# Antibody mutations at the interface with ThiS

The target is thiamine biosynthesis protein ThiS.

Target sequence: MTSSSSVHHSLSATPAPAPAASPAPGSSTHTVSVNGQPRDVAAGTTLDTLVTTLTAAPSGVAAAVNETVVPRAEWPGTLLGEGDRVEVLTAVQGG

Starting antibody Fv, numbered sequentially along each chain: VH: QVQLQESGPGLVKPSQTLSLTCSFSGFSVDASGVLNGWIRQPSGKGLEWLAHILPKNAKGYNPSLKSRLTISKDTSKNQVSLKITSVTAADTAVYFCARGDMPYLSYDSWGQGTLVTVSS VL: DIQMTQSTSSLSASVGDRVTITCRASQSVYGDLNWYQQKPGKAVKLLIYWASSLQSGVPSRFSGSGSGTDYTLTISSLQQEDFATYFCQQSAYTPLTFGQGTKLEIK

A model of the two together, with the target as the first chain:
Amino acid sequence: MTSSSSVHHSLSATPAPAPAASPAPGSSTHTVSVNGQPRDVAAGTTLDTLVTTLTAAPSGVAAAVNETVVPRAEWPGTLLGEGDRVEVLTAVQGG
Amino acid sequence: QVQLQESGPGLVKPSQTLSLTCSFSGFSVDASGVLNGWIRQPSGKGLEWLAHILPKNAKGYNPSLKSRLTISKDTSKNQVSLKITSVTAADTAVYFCARGDMPYLSYDSWGQGTLVTVSS
Amino acid sequence: DIQMTQSTSSLSASVGDRVTITCRASQSVYGDLNWYQQKPGKAVKLLIYWASSLQSGVPSRFSGSGSGTDYTLTISSLQQEDFATYFCQQSAYTPLTFGQGTKLEIK
Repeated sequence: MTSSSSVHHSLSATPAPAPAASPAPGSSTHTVSVNGQPRDVAAGTTLDTLVTTLTAAPSGVAAAVNETVVPRAEWPGTLLGEGDRVEVLTAVQGG
Repeated sequence: QVQLQESGPGLVKPSQTLSLTCSFSGFSVDASGVLNGWIRQPSGKGLEWLAHILPKNAKGYNPSLKSRLTISKDTSKNQVSLKITSVTAADTAVYFCARGDMPYLSYDSWGQGTLVTVSS
Repeated sequence: DIQMTQSTSSLSASVGDRVTITCRASQSVYGDLNWYQQKPGKAVKLLIYWASSLQSGVPSRFSGSGSGTDYTLTISSLQQEDFATYFCQQSAYTPLTFGQGTKLEIK
């Protein structure tokens, strides 16, 4: 589990150097579960964005959040929050 | 190979709870990528989706009936059940169980249907 | 709720005809559109899923097309066994909704 938020807003133009790259100032993350595995997502991440990150496939993908099925047209309007449990399922070939 | 069989009470009195069971053979109700659902058809009317249940207990309900519906599955019996509380004459219909594919939310195997009449 | 409209409730045709059945959604359903066949005394049968994908075991004379709000089921050469009622169903939004059906009858 990693945090991607370590850079603060600065009133000065000179941020202190960091040993590792940090996300944009003011960013926060939520930890969600994706298929049982923890994953950090930026605040404001939608289900659509998360699924696109996990698979390039344009078809054959279903999703649920907190045990509620979310149809594909509703993914862009579904914000992810701290502790959300996401299941992303891909279609298996028949038989 | 896949077979679905609805079981229901036939006749239910108003205000009671309607309980329906779908028994499956030829596949597991817990199989990956499988969706199980209930659809009804009142006499002379169209099809109305009621609910579905997916692996990992993910569920969807028709919002117009959501407060009265409960879908569940019993993996040890290979069954999916639907309860509808506080029934009225408007709940008289043929009830179908169906199996389908995530992620298309389509139903590729249907039972023959069971008629439920709500009458005094 | 997304309303699915099949503008023709009944259609008469002869064996060998090319038949087209249409379905219009009240807003875009993004190709999340399925077609079913219903006959009295028989289980409902899925024909087409995801607008244009033919379900396994369905004859190739059936095809689906469309996008956005407008979808079409086509039977290229009608057979005796194809006389039935046909329903579209969208799966883009909760609740899942069906068209009212188009009954295809022998001319």

All structures and effects described here come from a structure prediction model, and real binding may differ.

## The heavy-chain loops and CDR-L2

What does heavy-chain A58L do, where alanine rests against the target's Glu67? It is predicted to be neutral, so the starting design remains the running best. Leucine also reaches the target's Ala64 and Glu87, but the wider contact brings no advantage in this design.

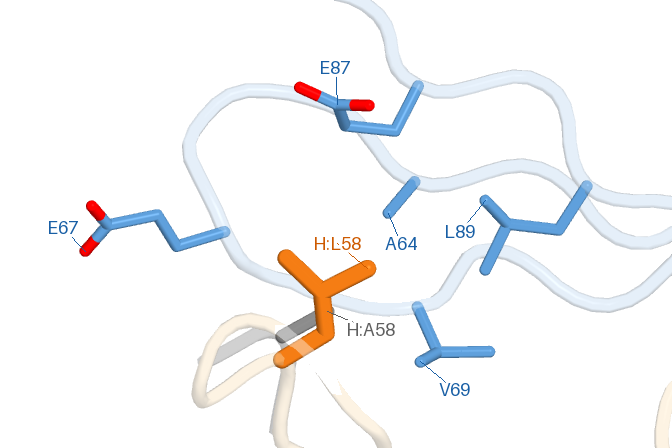
Heavy-chain A58L, old side chain gray and new orange, with target residues including Ala64, Glu67 and Glu87 in blue. The close-ups each come from a single predicted structure, whose polar contacts are dashed; the text goes by what most predictions agree on, which may be fewer bonds.

How does heavy-chain P103A fare, replacing a proline that meets the target's Gly60, Val61 and Ala91? The predicted effect is positive, and this mutant becomes the running best. Alanine keeps only the Gly60 contact, so the gain may come from freeing the CDR-H3 backbone from proline's ring.

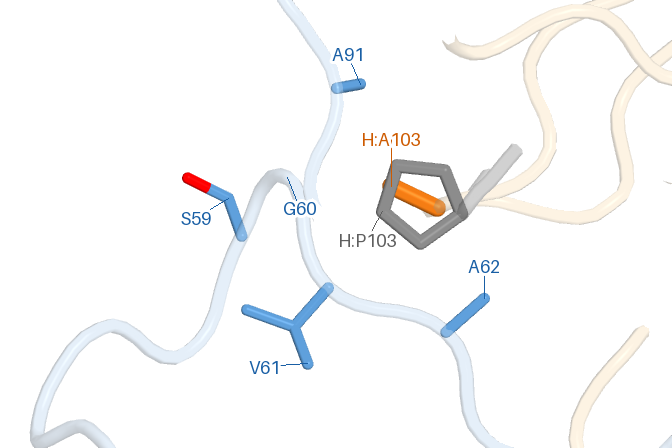
Heavy-chain P103A beside the target's Gly60, Val61 and Ala91.

What about heavy-chain S32G, where serine grazes the target's Thr90, Ala91 and Val92? The prediction is neutral, and serine stays. Glycine makes no lasting contact, suggesting that those light touches contribute little.

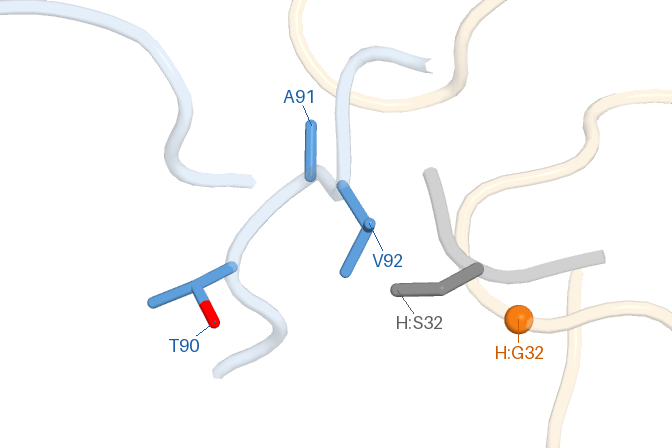
Heavy-chain S32G near the target's Thr90, Ala91 and Val92.

What happens when heavy-chain L54I joins light-chain W50Y, replacing residues that lie against the target's Val69 and Ser59, respectively? The pair is predicted to be strongly beneficial and is carried forward. Heavy-chain Ile54 touches the target's Leu89 as well as Val69, while light-chain Tyr50 only brushes Ser59 and Arg72. Heavy-chain His52 now meets Val69, and heavy-chain Lys56 loses its salt bridge to Glu87. A better hydrophobic fit may explain the gain, though neither mutation can be credited alone.

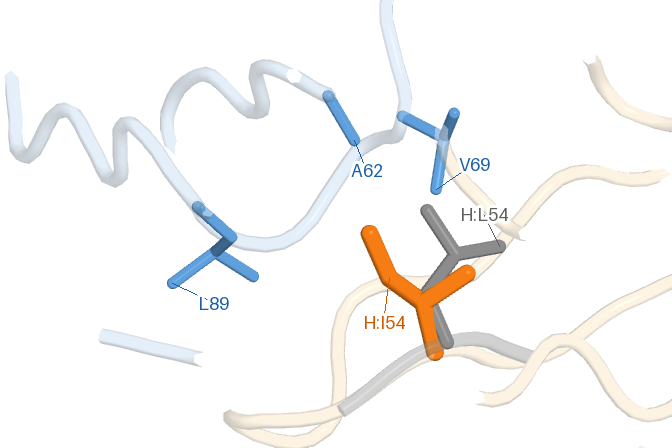
Heavy-chain L54I with the target's Ala62, Val69 and Leu89.

How do heavy-chain K56H and Y104L fare, where lysine leans on the target's Glu87 and Leu89 and tyrosine skims Ser59 and Arg72? Their predicted effect is neutral, and neither is kept. Histidine hydrogen-bonds to Glu87 and still meets Leu89, while leucine has no steady partner. The new bond may offset the loss of heavy-chain His52's contact with Val69 and of a backbone hydrogen bond from heavy-chain Ala103 to Arg72.

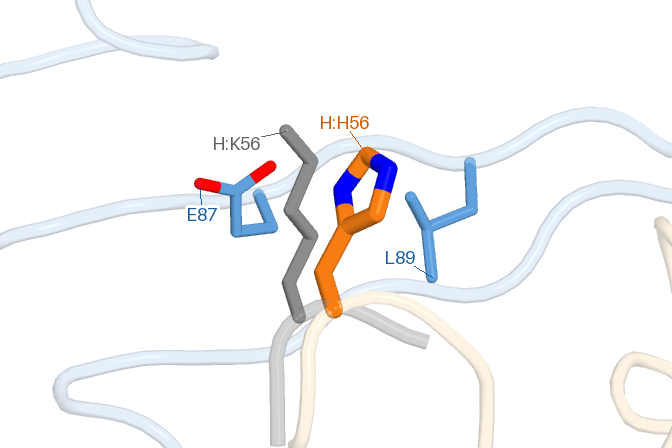
Heavy-chain K56H beside the target's Glu87 and Leu89.

What follows from heavy-chain M102I, where methionine spans the target's Ala62, Leu89, Thr90 and Ala91? This mutation is predicted to be deleterious and is dropped. Isoleucine misses Thr90, and heavy-chain Lys56 parts from Leu89. A shorter side chain that branches next to the backbone probably fits this patch less well.

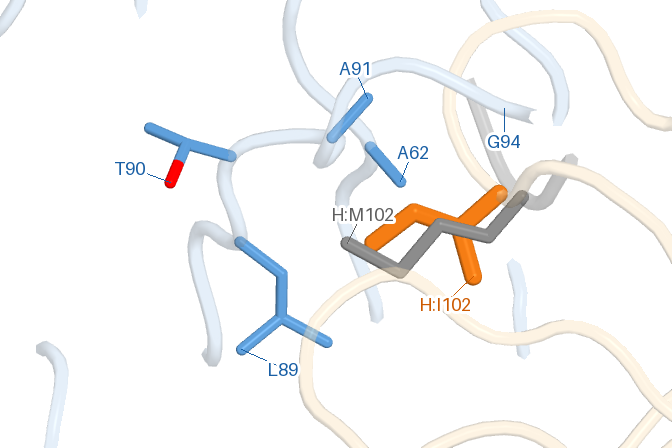
Heavy-chain M102I among the target's Ala62, Leu89, Thr90 and Ala91.

What does heavy-chain A58L do in the present running best, where alanine still touches the target's Glu67? Here the predicted effect is positive, and leucine is kept. It contacts the target's Ala64, Glu67, Glu87 and now Leu89. Heavy-chain Pro55 also meets Leu89, and heavy-chain Lys56 trades packing against Glu87 for a salt bridge, although heavy-chain Ala103 loses its bond to Arg72. The intervening mutations may position leucine to complete a hydrophobic cluster around Leu89, which it does not reach in the starting design.

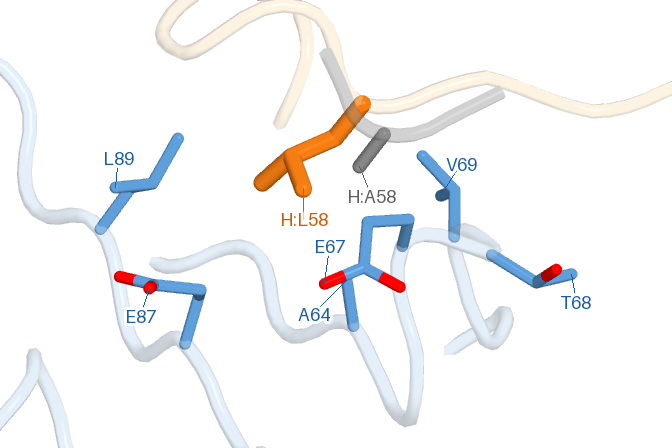
Heavy-chain A58L with the target's Ala64, Glu67, Glu87 and Leu89.

## CDR-L3 and CDR-H3

What comes of light-chain T94H, where threonine's backbone hydrogen-bonds to the target's Glu74? It is predicted to be neutral, so threonine remains. Histidine preserves the bond and adds contact with the target's Val69 and Pro71, suggesting that the backbone matters more here than the side chain.

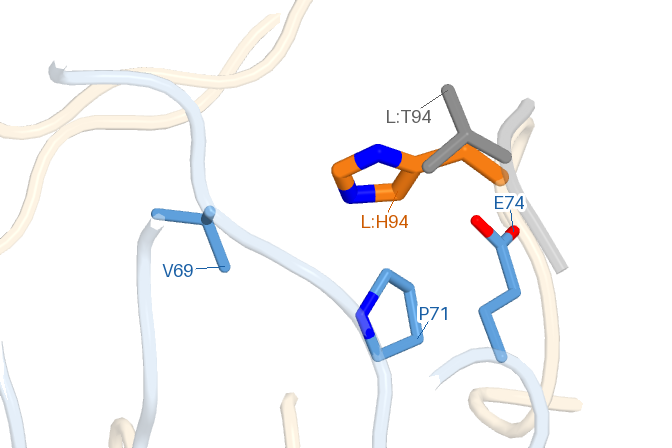
Light-chain T94H near the target's Val69, Pro71 and Glu74.

And heavy-chain A103Y with Y104F, where alanine sits against the target's Gly60 and tyrosine grazes Ser59? With a neutral predicted effect, the running best stands. The new tyrosine covers the target's Gly60 to Ala62, Thr90 and Ala91, hydrogen-bonding to the backbone of the last two, while phenylalanine finds no steady contact. Losses may cancel these gains: heavy-chain Ile54 and Pro55 leave Leu89, and heavy-chain Ser32 loses a hydrogen bond to Val92.

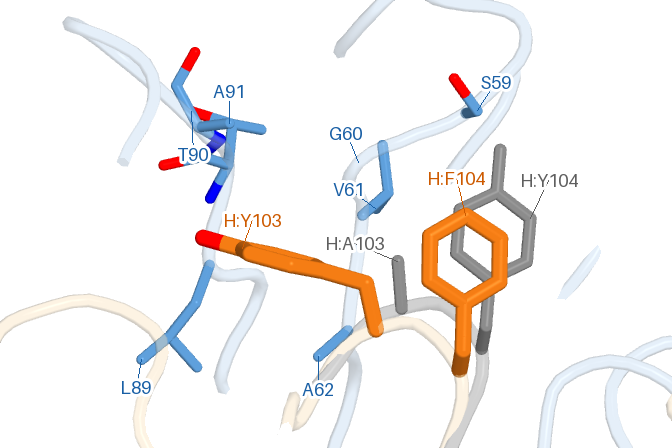
Heavy-chain A103Y and Y104F with the target's Ser59, Gly60, Thr90 and Ala91.

How does light-chain A92W fare, where alanine lightly touches the target's Pro71, Ala73 and Glu74? The predicted effect is strongly negative, and alanine stays. The antibody can no longer be placed reliably on the target, so its new contacts are unknown. There may be too little room for tryptophan beside this helix.

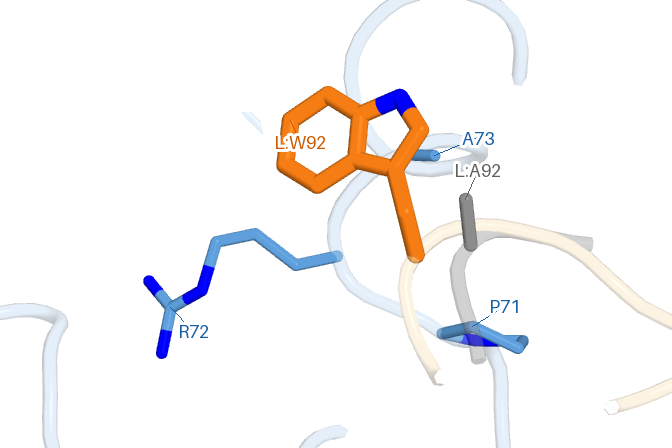
Light-chain A92W near the target's Pro71, Arg72 and Ala73.

## CDR-H1, CDR-H2 and the light-chain edge

What do heavy-chain S32L and I54P do, where serine touches the target's Val92 and bonds to its backbone, and isoleucine meets Val69 and Leu89? Together they are predicted to be strongly deleterious and are discarded. The antibody shifts, leucine has no stable contact, and proline retains only Val69. Heavy-chain Pro55 and Leu58 lose Leu89, and heavy-chain Met102 loses Thr90. Consecutive prolines may distort CDR-H2, though S32L could share the blame.

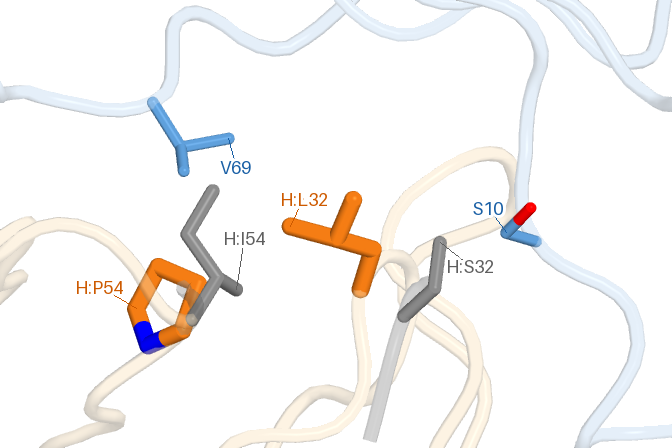
Heavy-chain S32L and I54P near the target's Ser10 and Val69, with the old binder laid onto the new pose.

What about light-chain Y30A and D32T, where tyrosine rests on the target's Ala73 and aspartate brushes Arg72 and Ala73? The pair is predicted to be neutral and is not adopted. Neither replacement holds a contact, so the original side chains appear dispensable in this design.

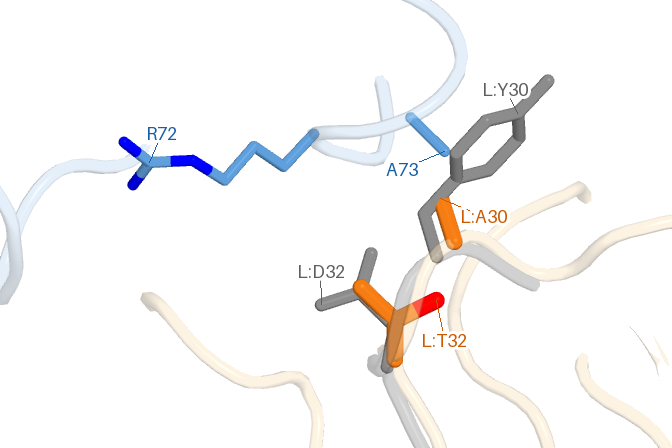
Light-chain Y30A and D32T near the target's Arg72 and Ala73.

What is the effect of heavy-chain S32A, given serine's hydrogen bond to the backbone of the target's Val92? The prediction is neutral, leaving serine in place. Alanine lacks the hydroxyl for that bond but settles against the target's Ala91, which may compensate.

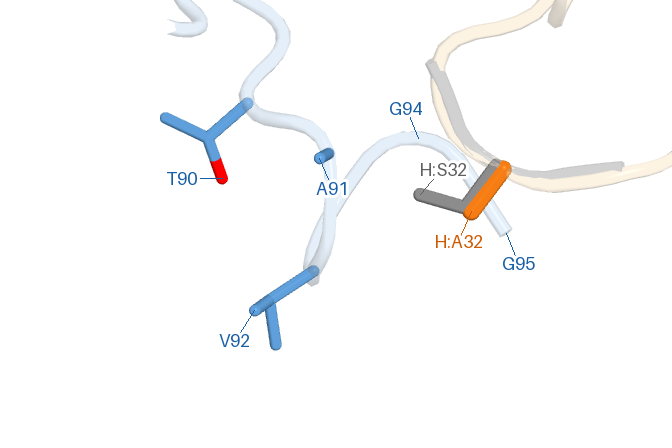
Heavy-chain S32A beside the target's Thr90, Ala91 and Val92.

How does light-chain S53N fare, where serine has no regular contact with the target? Its predicted effect is neutral, and it is not kept. Asparagine makes none either, probably because the position lies outside the interface.

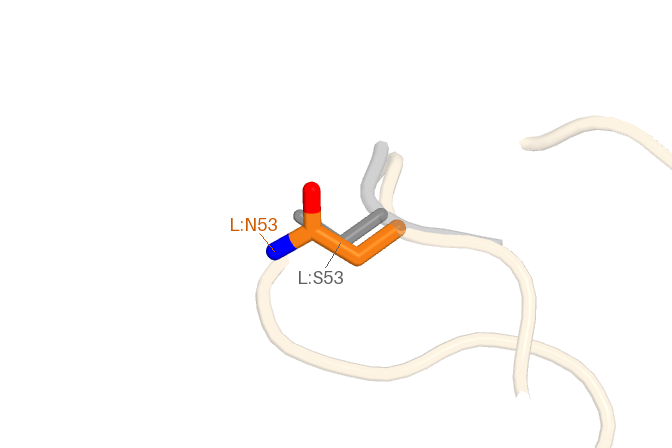
Light-chain S53N, with no target residue close enough to draw.

## Around the target's Leu89

What does heavy-chain M102H do, where methionine covers the target's Ala62, Leu89, Thr90 and Ala91? It is predicted to be neutral, and methionine stays. Histidine gives up Ala91 but hydrogen-bonds to the backbone of the target's Gly60. Unlike isoleucine, it also retains Thr90, which may help explain why it is tolerated.

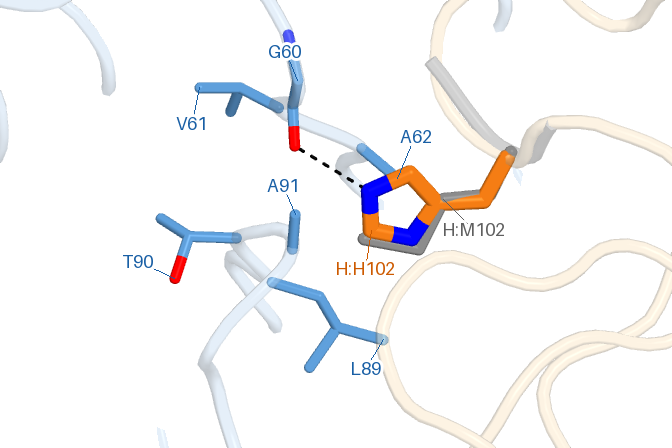
Heavy-chain M102H among the target's Gly60, Ala62, Leu89 and Thr90.

What happens with heavy-chain P55I and Y104G, where proline touches the target's Leu89 and tyrosine skims Ser59? The predicted effect is negative, so both are dropped. Isoleucine still meets Leu89, while glycine holds no contact. Heavy-chain Ile54 and Leu58 lose Leu89, and heavy-chain Ser32 loses its bond to Val92. Removing proline or adding glycine could loosen these loops, but their effects cannot be separated.

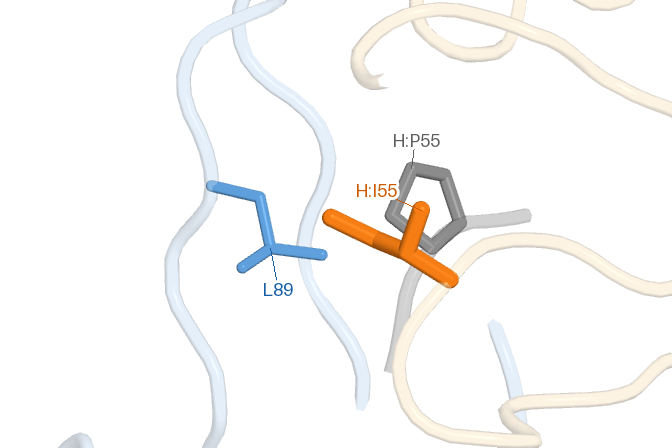
Heavy-chain P55I beside the target's Leu89.

## The whole interface

The best design combines heavy-chain L54I, A58L and P103A with light-chain W50Y. It is predicted to be far better than the start, with a confidently modelled interface.

Its sequence: VH: QVQLQESGPGLVKPSQTLSLTCSFSGFSVDASGVLNGWIRQPSGKGLEWLAHIIPKNLKGYNPSLKSRLTISKDTSKNQVSLKITSVTAADTAVYFCARGDMAYLSYDSWGQGTLVTVSS VL: DIQMTQSTSSLSASVGDRVTITCRASQSVYGDLNWYQQKPGKAVKLLIYYASSLQSGVPSRFSGSGSGTDYTLTISSLQQEDFATYFCQQSAYTPLTFGQGTKLEIK

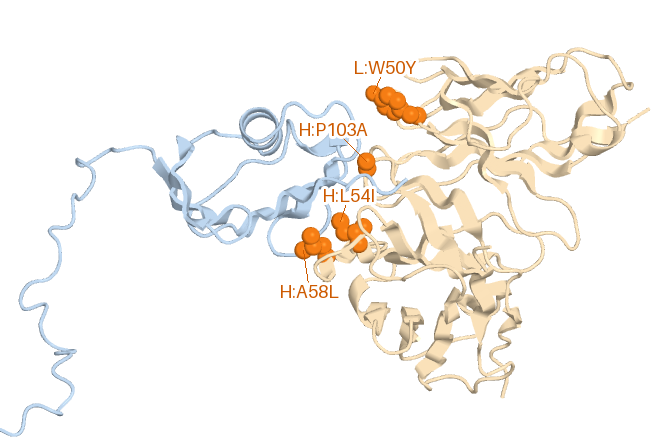
The final complex, target pale blue and binder pale orange, with side chains that differ from the start as orange spheres.

What does ThiS want from a binder? The predictions favor a hydrophobic cluster around its Leu89, built from heavy-chain Ile54, Pro55, Leu58 and Met102. Heavy-chain position 56 suits a polar partner for the target's Glu87, either lysine or histidine. Histidine also serves at heavy-chain position 102, and alanine suffices at 103. Backbone hydrogen bonds join heavy-chain Lys59 to the target's Glu67 and Val69, and light-chain Thr94 to Glu74. Heavy-chain Leu105 meets the target's Pro71, and light-chain Tyr93 lies against Ala73 and Glu74.

The predictions disfavor tryptophan at light-chain position 92, isoleucine at heavy-chain 102, proline at heavy-chain 103, and the heavy-chain pairs S32L with I54P and P55I with Y104G, both of which thin the cluster around Leu89. Added contact alone often changes little, and a mutation's value can depend on the rest of the design.